Researcher: The target is acylphosphatase from Nitrososphaerota: MTNQRVRLFVTGRVQGVFFRQSLKAKSIQNNVFGWVKNLPDGRVECVLEGTGDNVSKLVKWAHVGPANSIVENVEIHDEEFNNEFSKFDVLY

The starting minibinder is: QRLFESDAEWRALARFIRYIIERLRAGESYEEVIPRIERAERRGDRFPRLTDAQERFVDERARAVLEARR

Predicted starting complex, target first:
Amino acid sequence: MTNQRVRLFVTGRVQGVFFRQSLKAKSIQNNVFGWVKNLPDGRVECVLEGTGDNVSKLVKWAHVGPANSIVENVEIHDEEFNNEFSKFDVLY
Amino acid sequence: QRLFESDAEWRALARFIRYIIERLRAGESYEEVIPRIERAERRGDRFPRLTDAQERFVDERARAVLEARR
Repeated sequence: MTNQRVRLFVTGRVQGVFFRQSLKAKSIQNNVFGWVKNLPDGRVECVLEGTGDNVSKLVKWAHVGPANSIVENVEIHDEEFNNEFSKFDVLY
Repeated sequence: QRLFESDAEWRALARFIRYIIERLRAGESYEEVIPRIERAERRGDRFPRLTDAQERFVDERARAVLEARR
């Protein structure tokens, strides 16, 4: 059981469908912290920190997204865990 | 304020917001409400894609309700 940090880039019908807000709710529910924002190119970017098991649950969820989304791709970048976050923010 | 291009869009957004707010006040979480609204109006039609401004507006209202629920 290890601590993990990942950066995700999510492509598809992922903006305007509450992807960010749903990710926040799911993350807090699983003690995963970080942030999520919409990119100008139409993707969603997030950083997730937590235990490896809990981060994995969020990564798996990100491949599905909320009910009105269509996730076409999730690009995953592993990063060094820094224990940087104590909350989860939706950035606008 | 130009959150909408037509009266039909305004009425649809208002109905959508009311649905979300009522479910949150009844004790549901934001994550629980979103999946259910895909059929809120009709027989499985997807709800419209929102602009970033519209999404922020709904999120701010939802957050206020959740804070008040405590």

Modeller: All structures and effects on binding here are computed predictions, not measurements.

Researcher: Does L50D/D59V in the binder leave binding intact?

Modeller: No, it impairs predicted binding. Binder L50 rests against target F18 and shares a backbone hydrogen bond with G16, while binder D59 contacts target Q21 and hydrogen-bonds to Y92. The variant has no reliable placement, perhaps because it puts charge beside an aromatic ring and removes a polar partner.

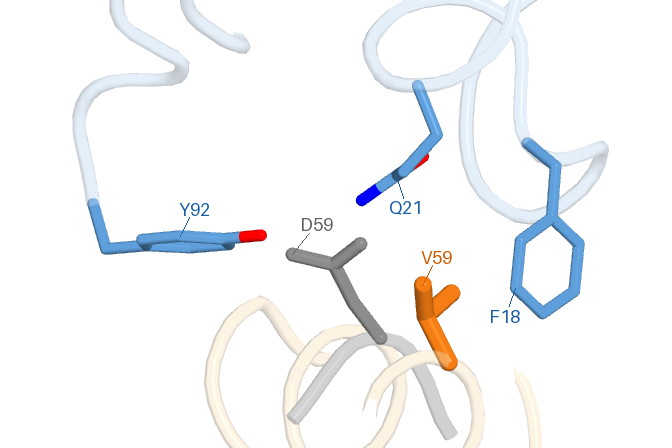
D59V with target F18, Q21 and Y92, showing the old side chain in gray, the new in orange and target residues in blue. These views use one predicted model apiece and draw its polar contacts as dashes; the discussion ignores those that don't recur across predictions.

Researcher: I only have budget for variants that improve binding. Does P35W/D52W/E55D/R56V qualify?

Modeller: It doesn't; predicted binding goes down, so the starting design stays. Binder D52 and E55 form salt bridges with target R20, and binder R56 lies against target Y92. Disturbing that cluster may explain the now uncertain pose, but no single mutation can be blamed.

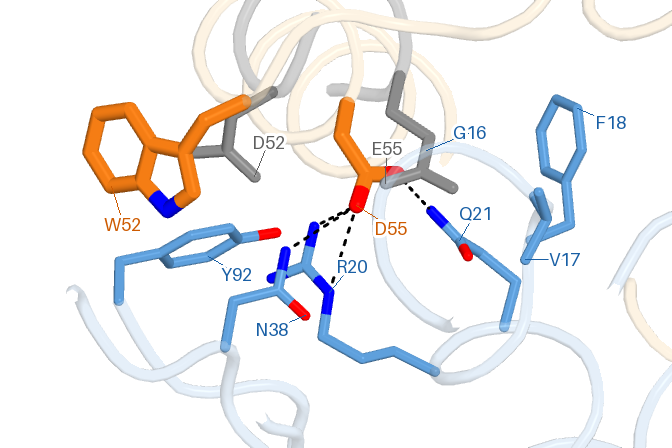
E55D and D52W with target F18, R20, N38 and Y92.

Researcher: How would binding shift with Y30M/E38D/R49L/E55D?

Modeller: It is predicted to strengthen, making this the best design so far. In binder helix 3, E55 hydrogen-bonds to the backbone of target V17 and F18. The shorter D55 keeps the R20 salt bridge but bonds to target Q21 and Y92 instead, while binder D59 trades Y92 for bonds to target Q21 and K24. Binder M30 and L49 touch the target more lightly than their predecessors, and D38 stays marginal. The rearranged polar network may explain the gain, though all four mutations come together.

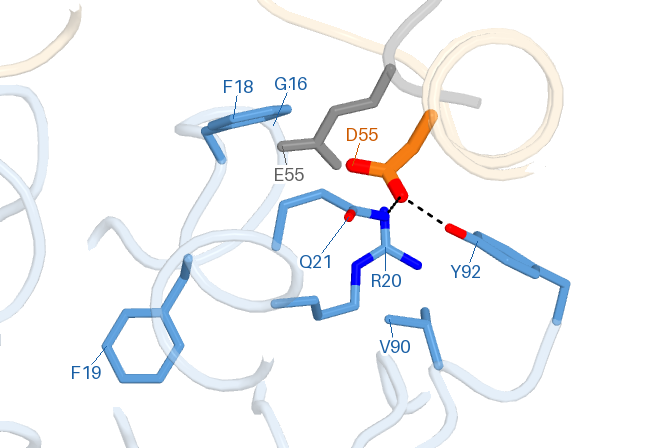
E55D with target F18, R20, Q21 and Y92.

Researcher: With I20R/D55Y added to that design, is the binder stronger or weaker?

Modeller: Far weaker, by prediction, with no dependable pose. Tyrosine cannot supply binder D55's charge to target R20, and arginine puts a charge where I20, in binder helix 1, grazes target F18. Either could hurt.

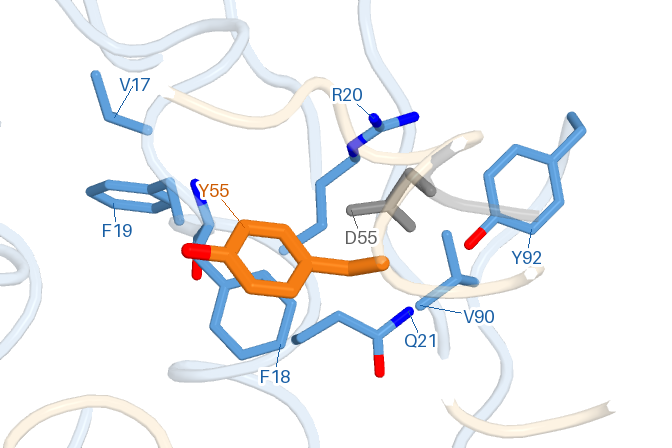
D55Y laid onto the earlier pose, with target R20, Q21 and Y92.

Researcher: Will R42S/D55E let the binder engage more strongly?

Modeller: No, much less strongly in the model, and its placement becomes unclear. Binder R42 only brushes target A67, so I suspect the longer glutamate fits poorly among target R20, Q21 and Y92. However, the starting design accommodates E55, and R42S may contribute.

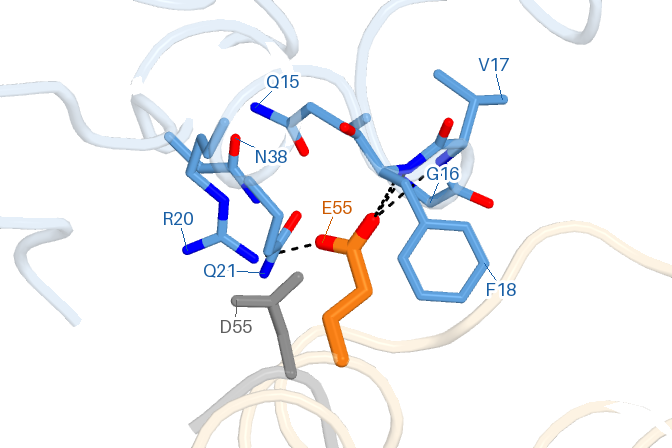
D55E with target F18, R20 and Q21.

Researcher: Imagine the best design so far with only D55S changed. How would affinity compare?

Modeller: Predicted affinity is far lower, without a trustworthy pose. This isolates binder D55. Serine can hydrogen-bond, but apparently cannot replace a carboxylate that pairs with target R20 while reaching Q21 and Y92.

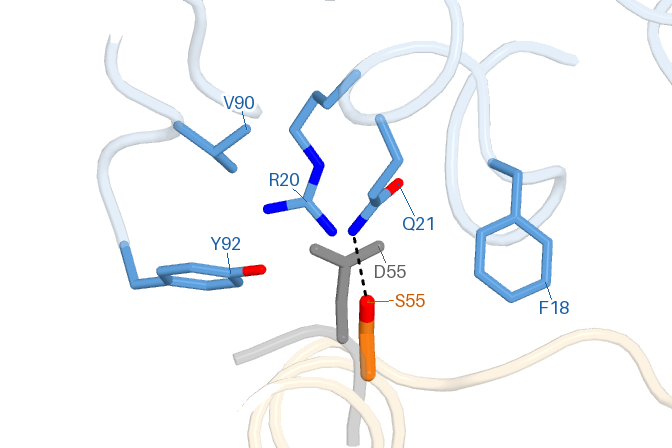
D55S with target R20, Q21 and Y92.

Researcher: Does E31H/R56W leave binding intact?

Modeller: No, it severely impairs predicted binding. Binder E31, in helix 2, meets target Q29, and binder R56 flanks target Y92. The replacements' contacts are uncertain, but rigid rings may fit worse than these flexible, charged chains.

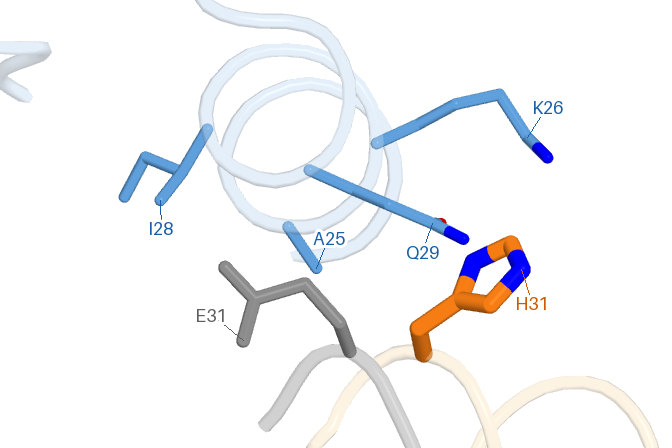
E31H with target A25, K26, I28 and Q29.

Researcher: Does D38L/E41Q/R42D/D59K earn a place in my budget?

Modeller: It doesn't; computed binding falls sharply and the pose is unresolved. Binder D38, E41 and R42 face the target's P66–N68 loop. Binder D59 pairs with target K24, so lysine there could turn attraction into repulsion, although its share is unknown.

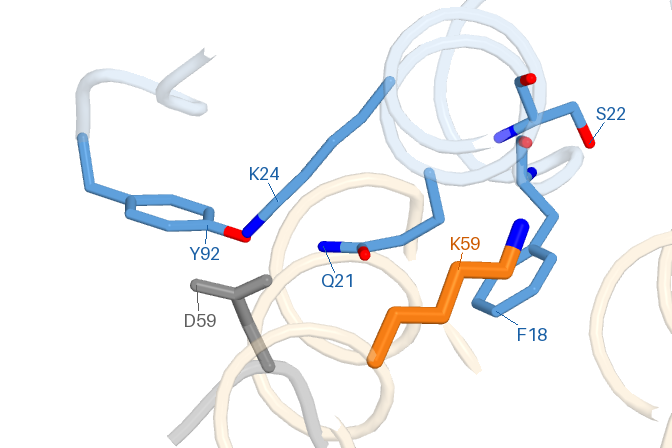
D59K laid onto the earlier pose, with target Q21, K24 and Y92.

Researcher: How would binding shift with I20H/E41R/R42H/D59N?

Modeller: It is expected to weaken greatly, with no settled placement. Asparagine lacks the charge for binder D59's bridge to target K24. The binder's I20 near target F18, E41 against target N68 and R42 near target A67 also change, so the cause is unclear.

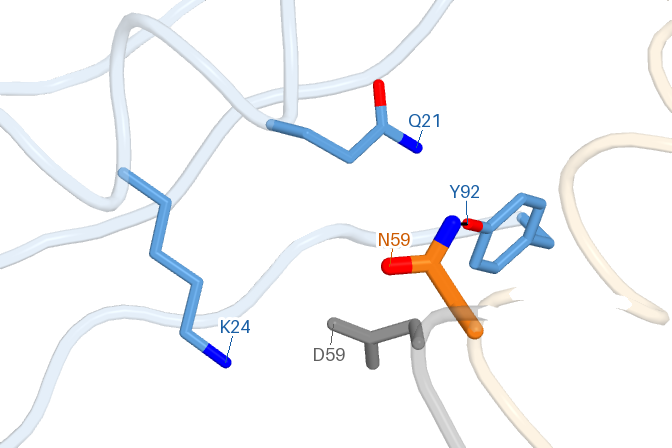
D59N with target Q21, K24 and Y92.

Researcher: Would F16R/M30Y/D38E/D55E make a stronger or weaker binder?

Modeller: Much weaker in the prediction, and not reliably docked. Three mutations restore starting residues, giving up binder D55 among them. F16R swaps binder helix 1's aromatic contact with target F18 for a charged group, plausibly a poor match.

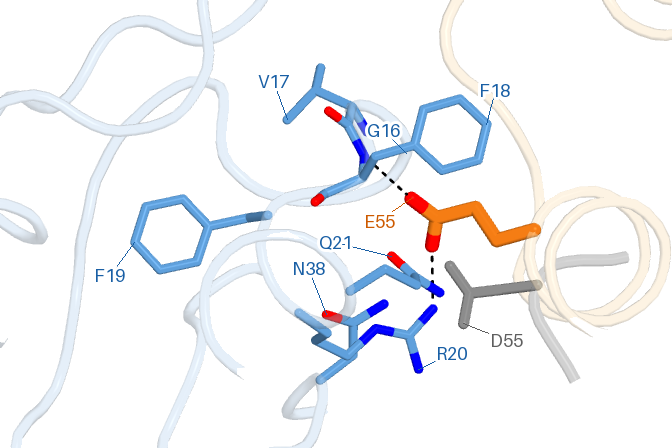
D55E with target V17, F18, R20 and Q21.

Researcher: Will T51F/D52M let it engage more strongly?

Modeller: No, far less strongly, as modelled. Binder loop residue T51 has no steady contact, but D52 bridges to target R20 and hydrogen-bonds to N38. Methionine cannot reproduce those bonds, which may be why no clear pose emerges.

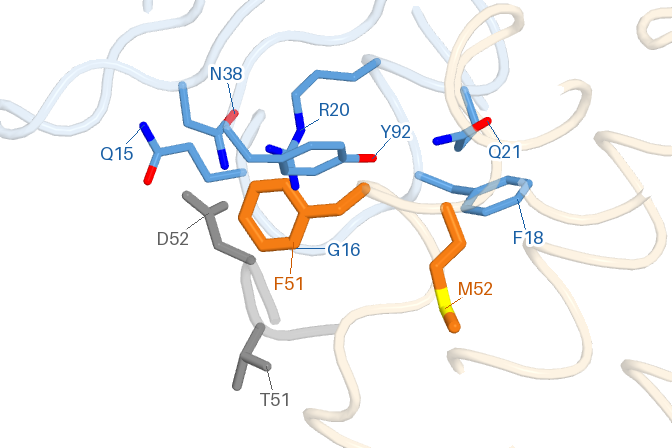
D52M and T51F laid onto the earlier pose, with target R20 and N38.

Researcher: If I20L is the only difference, how does affinity compare?

Modeller: Predicted affinity is far lower, and the placement is doubtful. Binder I20 only grazes target F18, so the contacts don't explain this. Isoleucine's branching may matter for the binder's own packing.

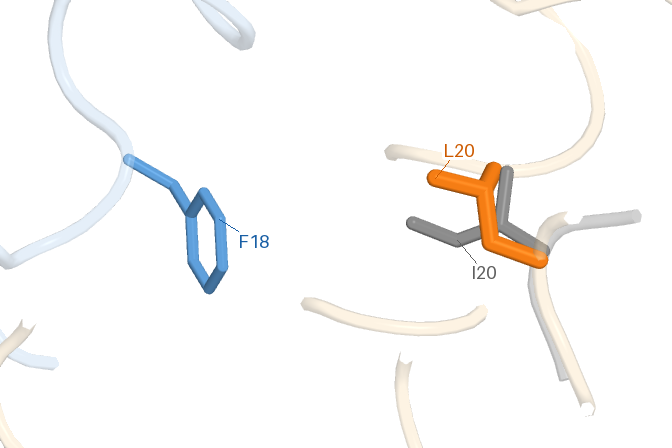
I20L with target F18.

Researcher: Does F16V/E31F/E41D/R56W leave binding intact?

Modeller: No, modelled binding suffers badly, leaving no convincing pose. Binder F16, E31, E41 and R56 rest against target F18, Q29, N68 and Y92, respectively. Valine may be too short to reach F18, and the two new rings may crowd their sites, but these effects cannot be separated.

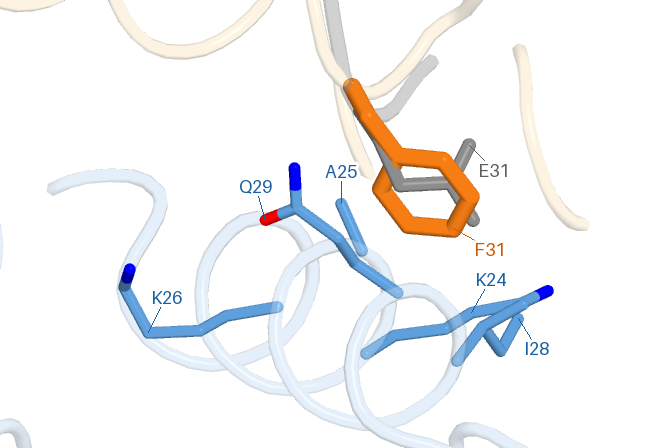
E31F laid onto the earlier pose, with target A25, K26, I28 and Q29.

Researcher: Does P48H qualify for my budget?

Modeller: It doesn't; predicted binding drops steeply, and the binder cannot be placed reliably. Binder P48 just skims target G16, which hardly explains the loss. Its rigid ring may shape the loop that presents binder L50's backbone to that glycine.

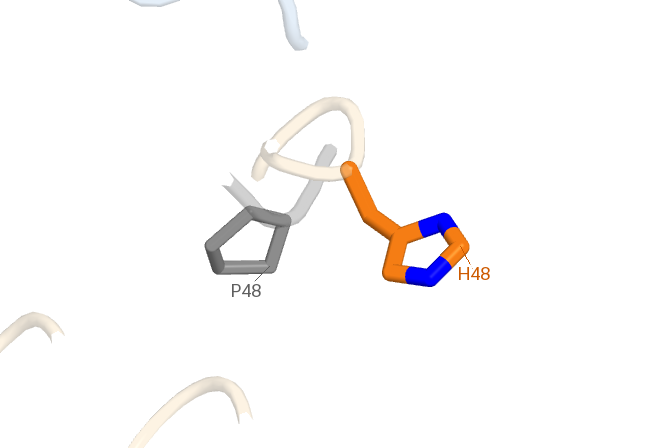
P48H laid onto the earlier pose, with no target residue close enough to draw.

Researcher: How would binding shift if the binder took on I34V/R61Q?

Modeller: It is predicted to strengthen, and both mutations carry forward. In binder helix 2, I34 contacts target F18 and S22, whereas the smaller V34 meets S22 and A25. Binder position 61 has no steady contact either way. Binder E41 gains a hydrogen bond to target N68, and binder R63 a salt bridge to target D89. The helices may seat better, but neither mutation is isolated.

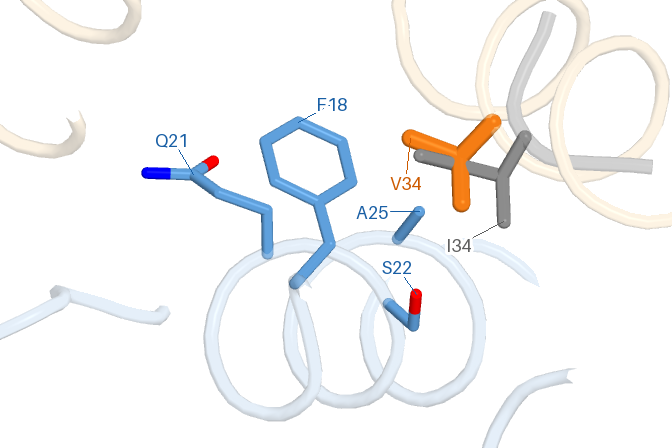
I34V with target F18, Q21, S22 and A25.

Researcher: With P35G added, would you call the binder stronger or weaker?

Modeller: Far stronger, by prediction, so it is kept. Neither residue at binder position 35 steadily touches the target, but its neighbours adjust. Binder M30 now rests against target F18 and A25, and binder E31 leaves target I28 and meets K26. Binder V34 loses target A25, and binder E41 its hydrogen bond to target N68. Replacing rigid proline with flexible glycine may let helix 2 settle into a better position.

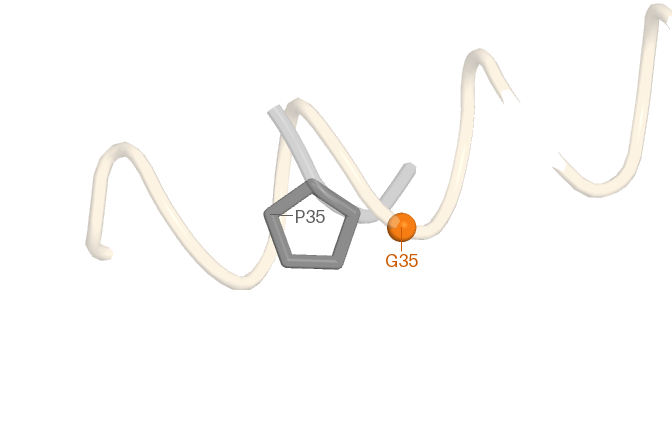
P35G, with no target residue close enough to draw.

Researcher: Which design is best overall?

Modeller: This last one, which carries Y30M/I34V/P35G/E38D/R49L/E55D/R61Q. Its predicted binding is far better than the starting design's, and its interface is modelled with confidence. The sequence is: QRLFESDAEWRALARFIRYIIERLRAGESMEEVVGRIDRAERRGDRFPLLTDAQDRFVDEQARAVLEARR

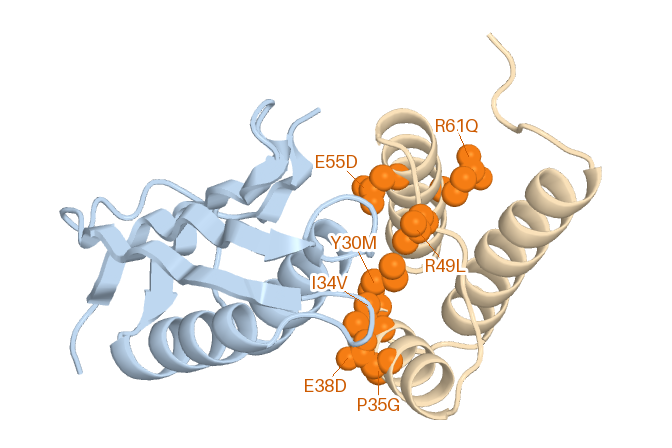
The final complex, with the target in pale blue, the binder in pale orange and side chains that differ from the start as orange spheres.

Researcher: What does this target want from a binder?

Modeller: The predictions favor nonpolar side chains around target F18, supplied here by binder F16, I20, M30, I37, L50 and V58. Beside that patch, they favor short acidic side chains: binder D52 for target R20 and N38, binder D55 for target R20, Q21 and Y92, and binder D59 for target Q21 and K24. The evidence is most direct for D55. They also favor glycine over proline at binder position 35, and keeping I20 and P48, although these residues touch the target little or not at all in the designs where they are varied.

The changes to avoid appear to be removing those acidic charges, putting charge beside target F18, and placing bulky rings at binder positions 31 and 56, though most of that evidence comes from combined mutations.